# Substitutions at the interface of a minibinder with a DUF3168 protein

The starting design was a 79-residue minibinder modelled against a DUF3168 domain-containing protein from Alphaproteobacteria, where it lay across several strands and their neighbouring loops. All structures and outcomes were computed, so statements about binding describe the quality of a predicted interface and were not tested by experiment.

Target sequence: MSAQVALRAALVKALRADADLTALTGGERVHDGAPRGGAHPFIELGPIVSRPLLSRAEEGEEHEAEILVHSRKEARGEVAALMAAAREAVLAGAGGFLDGHVLVNAGTLDERSERLADGRTWRGRLRLRLVSEPAD

Starting binder sequence: PNRAVITVDGQEWVVYAYVRRGRVVYDVGLPEQFNPAPAVQRLIERSDVEPIDEELVRRRVREALEREPDADFVRFYVD

Structure prediction before any mutation:
Amino acid sequence: MSAQVALRAALVKALRADADLTALTGGERVHDGAPRGGAHPFIELGPIVSRPLLSRAEEGEEHEAEILVHSRKEARGEVAALMAAAREAVLAGAGGFLDGHVLVNAGTLDERSERLADGRTWRGRLRLRLVSEPAD
Amino acid sequence: PNRAVITVDGQEWVVYAYVRRGRVVYDVGLPEQFNPAPAVQRLIERSDVEPIDEELVRRRVREALEREPDADFVRFYVD
Repeated sequence: MSAQVALRAALVKALRADADLTALTGGERVHDGAPRGGAHPFIELGPIVSRPLLSRAEEGEEHEAEILVHSRKEARGEVAALMAAAREAVLAGAGGFLDGHVLVNAGTLDERSERLADGRTWRGRLRLRLVSEPAD
Repeated sequence: PNRAVITVDGQEWVVYAYVRRGRVVYDVGLPEQFNPAPAVQRLIERSDVEPIDEELVRRRVREALEREPDADFVRFYVD
């Protein structure tokens, strides 16, 4: 199994398993890709970009993953809480082991939020950097 | 502890050393973007390794930056 496929599965699993995040969304609100007409608030796993780790003398891949959160509250409070809970869920829940791979590093690249053009939705974007290597 | 802070050309890097698959590994990263994953954190805590070779780390960081100027993570086995 490729590292990216394993990572995508682990991220979805971690987000779905987190009790604090589920309480904030009020249900099964984690999607792999944006749902058409889904209930708010919700979380989607966006693109994962993977490339070989360029440092010499070791194996591995680095990944940039996007997690998008959507809120229809008037203020930014809910989208901010969703981003924070998603970050914690992934950092705690993805663990150090994926199917056939080991996650060796995880960090936050950035967090941003914006009101979408529909005037009703806040979207938060959480970008993560992750490093993996083969398990054996 | 298997941790050091090493300065390369005015930039601080954090180094963690641990044993994996019977070999010593150095994980080297920028402080704000470098977080050992739980599996690695457990290996760091359980490993008994020689003091970190700071000159080796500087050399490897410079080599990585020559290839990728915005590199923020360097990982290698110590033979």

One binder loop ran alongside a target strand, with Asn35 and Ala37 forming backbone hydrogen bonds to target Val104, Asn105 and Ala106. In the binder's fourth strand, Phe73 rested on target Asn105, Arg129 and Val131. Binder Arg20 and Arg75 both formed salt bridges with target Glu133, and binder Arg21 reached the end of the target chain. Each mutant was compared with its parent, the best design at that point.

## The fourth strand and the loop leading into it

F76I, in the binder's fourth strand, underperformed the starting design in silico. Phe76 had only grazed target Arg56, and the mutant could not be placed reliably on the target. So slight a contact does not explain the result, although the aromatic ring may have supported the binder's own fold in a way that isoleucine could not.

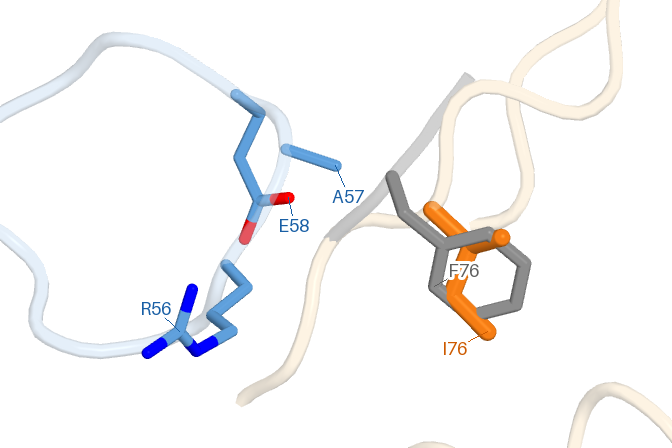
F76I laid onto the parent's pose near target Arg56, Ala57 and Glu58, with the old side chain in gray, the new one in orange and target residues in blue. In every panel, a dashed line is a polar contact in that particular model; some don't hold up in repeat predictions, and the text doesn't count them.

Y77L, at the next position in the strand, was predicted to diminish binding. Tyr77 had made marginal contact with target Glu58 and Glu133, and with leucine the model again gave no dependable pose. Tyrosine offers a flat ring and a hydroxyl that can donate a hydrogen bond, which may suit these acidic surroundings better than a purely aliphatic side chain.

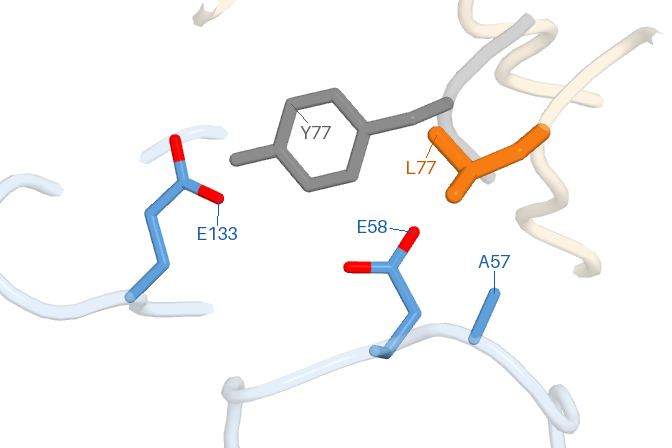
Y77L beside target Ala57, Glu58 and Glu133.

D72W, in the loop just before that strand, outperformed the starting design in silico by a wide margin and became the parent. Asp72 had formed a salt bridge with target Arg129, but it also sat near the negative charge of target Glu62. Tryptophan hydrogen-bonded to that glutamate and lay against target Asn105, Arg129 and Val131. The gain probably came from replacing a repulsion with a hydrogen bond while covering more surface. Elsewhere, binder Gln33 picked up hydrogen bonds to target Asn105 and Arg129, while binder Phe34 and Phe73 drew back from target Asn105.

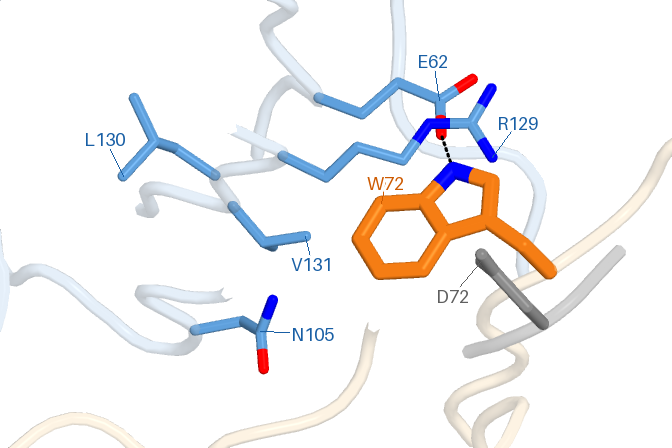
D72W among target Glu62, Asn105, Arg129 and Val131.

## The loop along the target strand

N35M, in the loop that paired with the target strand, made the new parent less likely to bind, by the model. Methionine kept the main-chain hydrogen bonds to target Asn105 and Ala106, but lost the one from the asparagine side chain to the backbone of target Ala106. That amide appeared to help fasten the loop, a role for which a nonpolar side chain is poorly equipped.

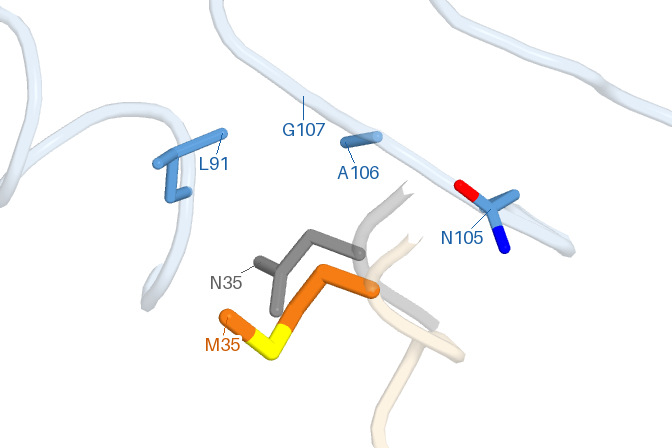
N35M with target Leu91, Asn105, Ala106 and Gly107.

Q33L, earlier in the same loop, underperformed in silico. Gln33 had leaned on target Arg129 and hydrogen-bonded to it. Leucine retained the backbone bond to target Asn105, but its side chain met target Leu109 instead. The new hydrophobic contact apparently did not repay the loss of the polar one. Packing was also lost between binder Trp72 and target Asn105, and between binder Tyr77 and target Ala57.

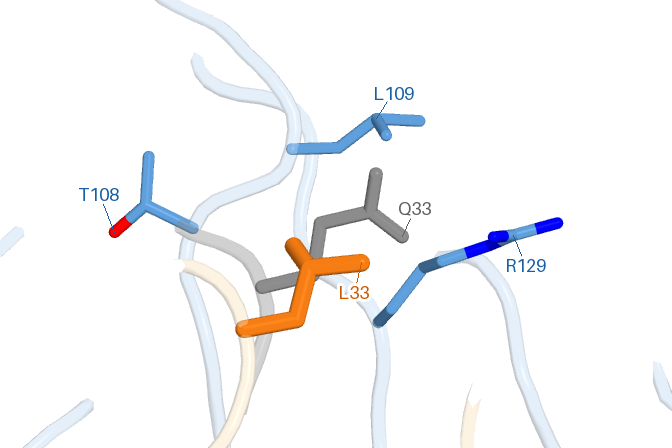
Q33L near target Thr108, Leu109 and Arg129.

Q33M was predicted to diminish binding sharply. Methionine touched both target Leu109 and Arg129, yet kept neither the hydrogen bond to that arginine nor the backbone bond to target Asn105. Binder Trp72 and Tyr77 lost the same contacts as in the leucine mutant. Together, the two results suggested that position 33 depended on hydrogen bonding more than on packing, and the missing backbone bond may explain the larger penalty here.

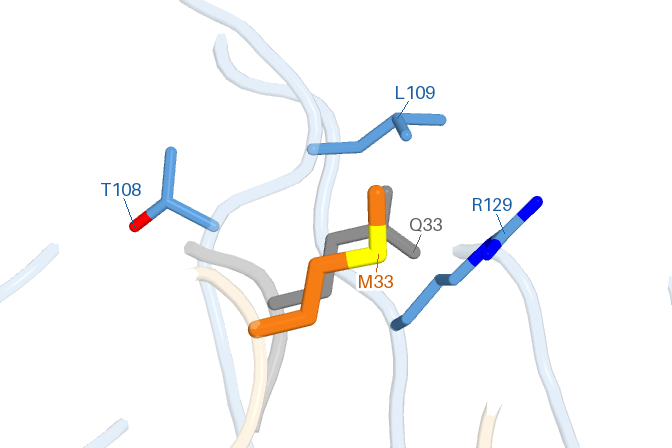
Q33M near target Thr108, Leu109 and Arg129.

F34M, between those two loop positions, was predicted to boost binding and was carried forward with D72W. Both the old and the new residue merely brushed target Asn105, and the only other change was that binder Trp72 no longer rested on that asparagine. The contacts therefore did not account for the gain. A flexible side chain may simply have fitted the loop more easily than a rigid ring.

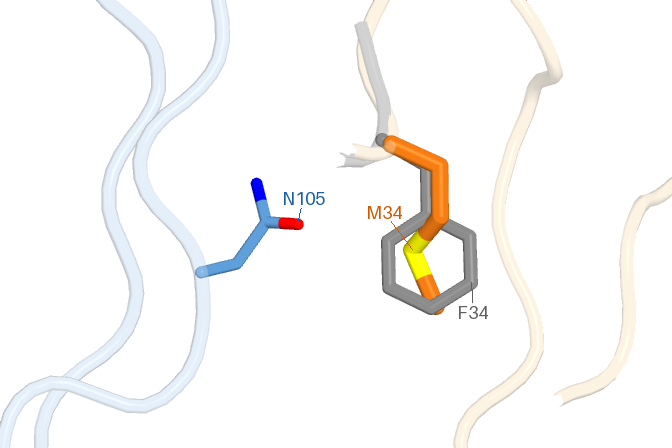
F34M next to target Asn105.

A37G, where the loop met the first helix, outperformed the F34M/D72W parent in silico and was retained. Alanine had sat against target Leu103 and Val104, with a backbone hydrogen bond to the latter. Glycine gave up the packing and bonded to the backbones of both. Having no side chain, it probably let the loop approach or turn so as to pair more fully with the strand. Among several shifts elsewhere, binder Arg20 gained hydrogen bonds to the backbone of target Pro134 and Ala135, while binder Glu68 lost a salt bridge with target Arg51.

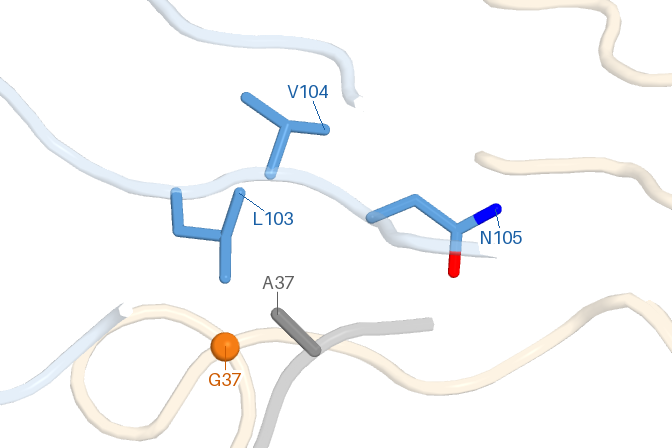
A37G alongside target Leu103, Val104 and Asn105.

## The helices and the strand-pairing loop

P38T, at the start of the first helix, performed about as well in silico as its parent, now F34M/A37G/D72W, and was not kept. Proline had rested on target Gly95, whereas threonine only skimmed target Ala92, and binder Arg21 gained contact with target Asp136. The small contact between proline and the target helix seemed to be dispensable.

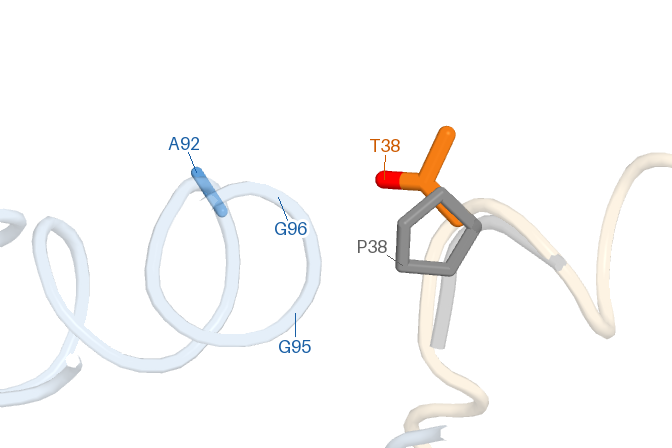
P38T facing target Ala92, Gly95 and Gly96.

N35R, back in the loop, was less likely to bind than the parent, by the model. Arginine formed a new salt bridge with target Glu88 and preserved both the packing against target Leu91 and the main-chain bonds. Like methionine, however, it lacked the side-chain hydrogen bond to the backbone of target Ala106. That shared loss pointed to the short amide as the useful feature of Asn35, although contacts also shifted elsewhere, including the loss of binder Phe73's packing against target Val104.

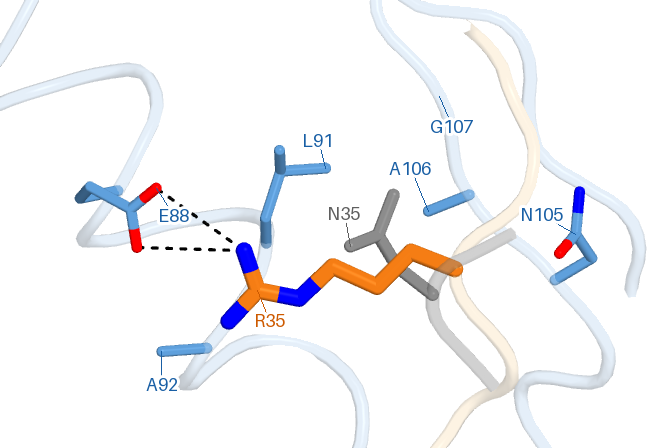
N35R with target Glu88, Leu91, Asn105 and Ala106.

R67E, in the second helix, left predicted binding essentially unchanged, and the parent stood. Arg67 had been close to the positive charge of target Arg56. Glutamate removed that pairing of like charges and hydrogen-bonded to target Ser55. The exchange looked favourable chemically, but charges beside this target loop may have been too well screened by solvent to matter.

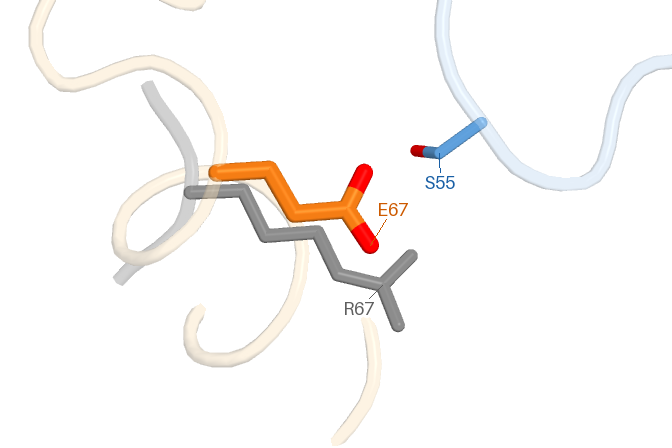
R67E beside target Ser55.

M34A, in the strand-pairing loop, underperformed the parent in silico. Met34 had been in light contact with target Asn105 and Ala106, and alanine kept only the first of these. The neighbouring binder residue, Asn35, also lost its packing against target Leu91. Methionine may thus have acted indirectly, by holding the loop in a shape that positioned its neighbour.

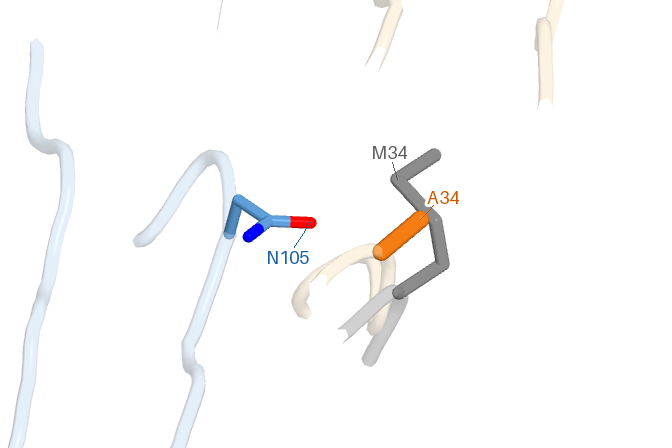
M34A next to target Asn105.

E63L, in the second helix, was about as likely to bind as the parent, by the model, and was not adopted. Glu63 had formed a salt bridge with target Arg56, while leucine made no consistent contact with the target. Removing an attraction to this arginine had as little effect as removing a repulsion from it, which suggested that this edge of the interface contributed little.

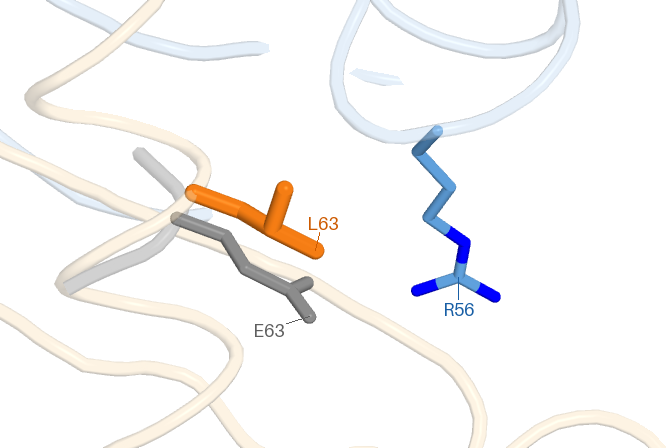
E63L near target Arg56.

P38N, in the first helix, was predicted neither to boost nor to diminish binding, so proline stayed. As with threonine, the contact with target Gly95 gave way to a glancing one with target Ala92, and binder Arg21 settled against target Asp136. Two different polar residues had now replaced the proline ring without evident cost, consistent with a tolerant position.

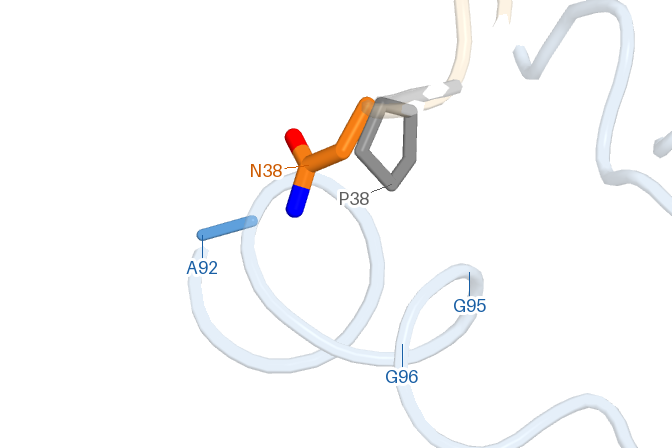
P38N facing target Ala92, Gly95 and Gly96.

M34T, in the loop, was predicted to diminish binding. Threonine retained only a faint contact with target Asn105, and binder Asn35 again came away from target Leu91. Binder Gln33 also lost its contact with target Gly107 and its hydrogen bond to the backbone of target Thr108. Both short replacements had thus disturbed neighbouring residues, and phenylalanine had earlier fared less well than methionine, so the loop seemed to prefer a side chain that was both long and flexible.

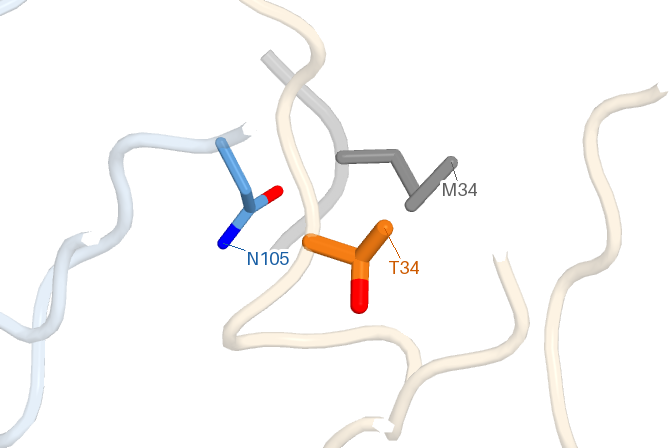
M34T next to target Asn105.

## Either side of binder Phe73

V74I, in the fourth strand, roughly matched the parent in silico and was not carried forward. Neither valine nor isoleucine held a lasting contact with the target. Both are branched hydrophobic residues well suited to strands, and the extra carbon was presumably accommodated without disturbing the interface.

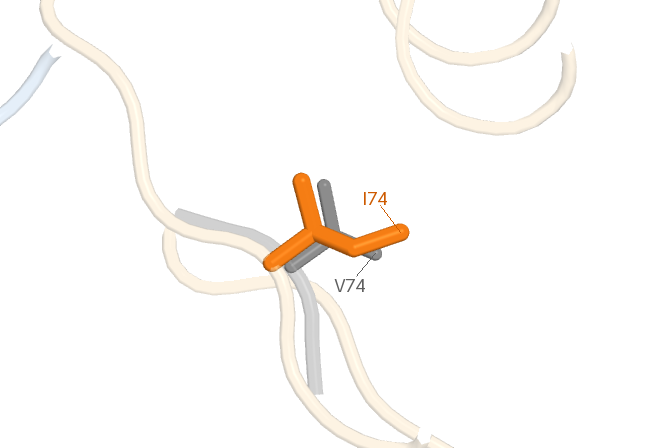
V74I, with no target residue close enough to be drawn.

W72D, which restored the starting residue in the adjoining loop, made the design less likely to bind, by the model. Aspartate recovered the salt bridge with target Arg129, but gave up the hydrogen bond to target Glu62 and the packing over target Arg129 and Val131. Binder Phe73 gained contact with that arginine and lost it with target Val104. The penalty was less pronounced than the earlier gain from D72W, but both comparisons favoured the broad indole ring over the charge pair.

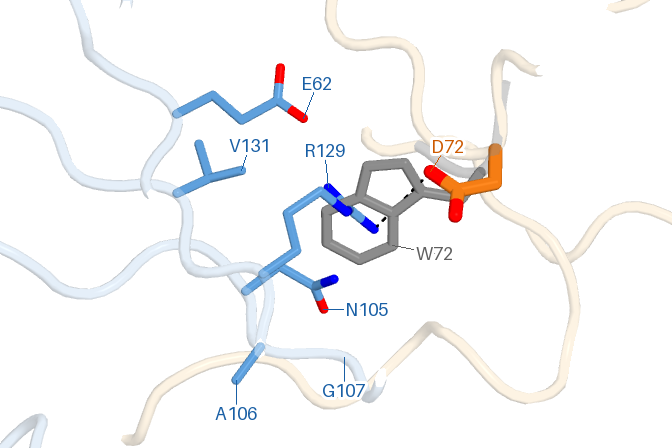
W72D among target Glu62, Asn105, Arg129 and Val131.

## The interface as a whole

The best design was F34M/A37G/D72W. It far outperformed the starting design in silico, and its interface was predicted with confidence.

Final binder sequence: PNRAVITVDGQEWVVYAYVRRGRVVYDVGLPEQMNPGPAVQRLIERSDVEPIDEELVRRRVREALEREPDAWFVRFYVD

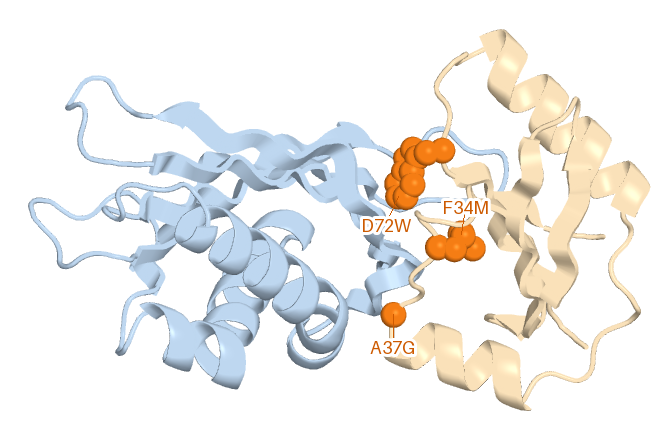
The final complex, with the target in pale blue, the binder in pale orange and the side chains that differ from the start as orange spheres.

The predictions favoured a binder whose loop followed the target strand from Leu103 to Thr108 through hydrogen bonds. In that loop they preferred glycine at position 37 for backbone pairing, asparagine at 35 to reach the backbone of target Ala106, and glutamine at 33, whose amide bonded to the backbone of target Thr108 in the final model. Position 34 did best with a long, flexible methionine, despite having little contact with the target.

They also favoured an aromatic patch over target Val104, Arg129 and Val131, supplied by binder Trp72 and Phe73, with the tryptophan hydrogen-bonded to target Glu62. Binder Arg20 and Arg75 paired with target Glu133, and binder Arg21 with target Glu58 and Glu59, although these arginines and Phe73 were never varied. The aromatic residues at binder positions 76 and 77 were worth keeping, and Tyr77 ended up against target Ala57 and hydrogen-bonded to target Glu58.

Binder positions 38, 63, 67 and 74 tolerated the substitutions tried but gained nothing from them. By the model, the choices to avoid were aspartate at 72, nonpolar residues at 33, methionine or arginine at 35, short side chains at 34, and aliphatic replacements for the rings at 76 and 77.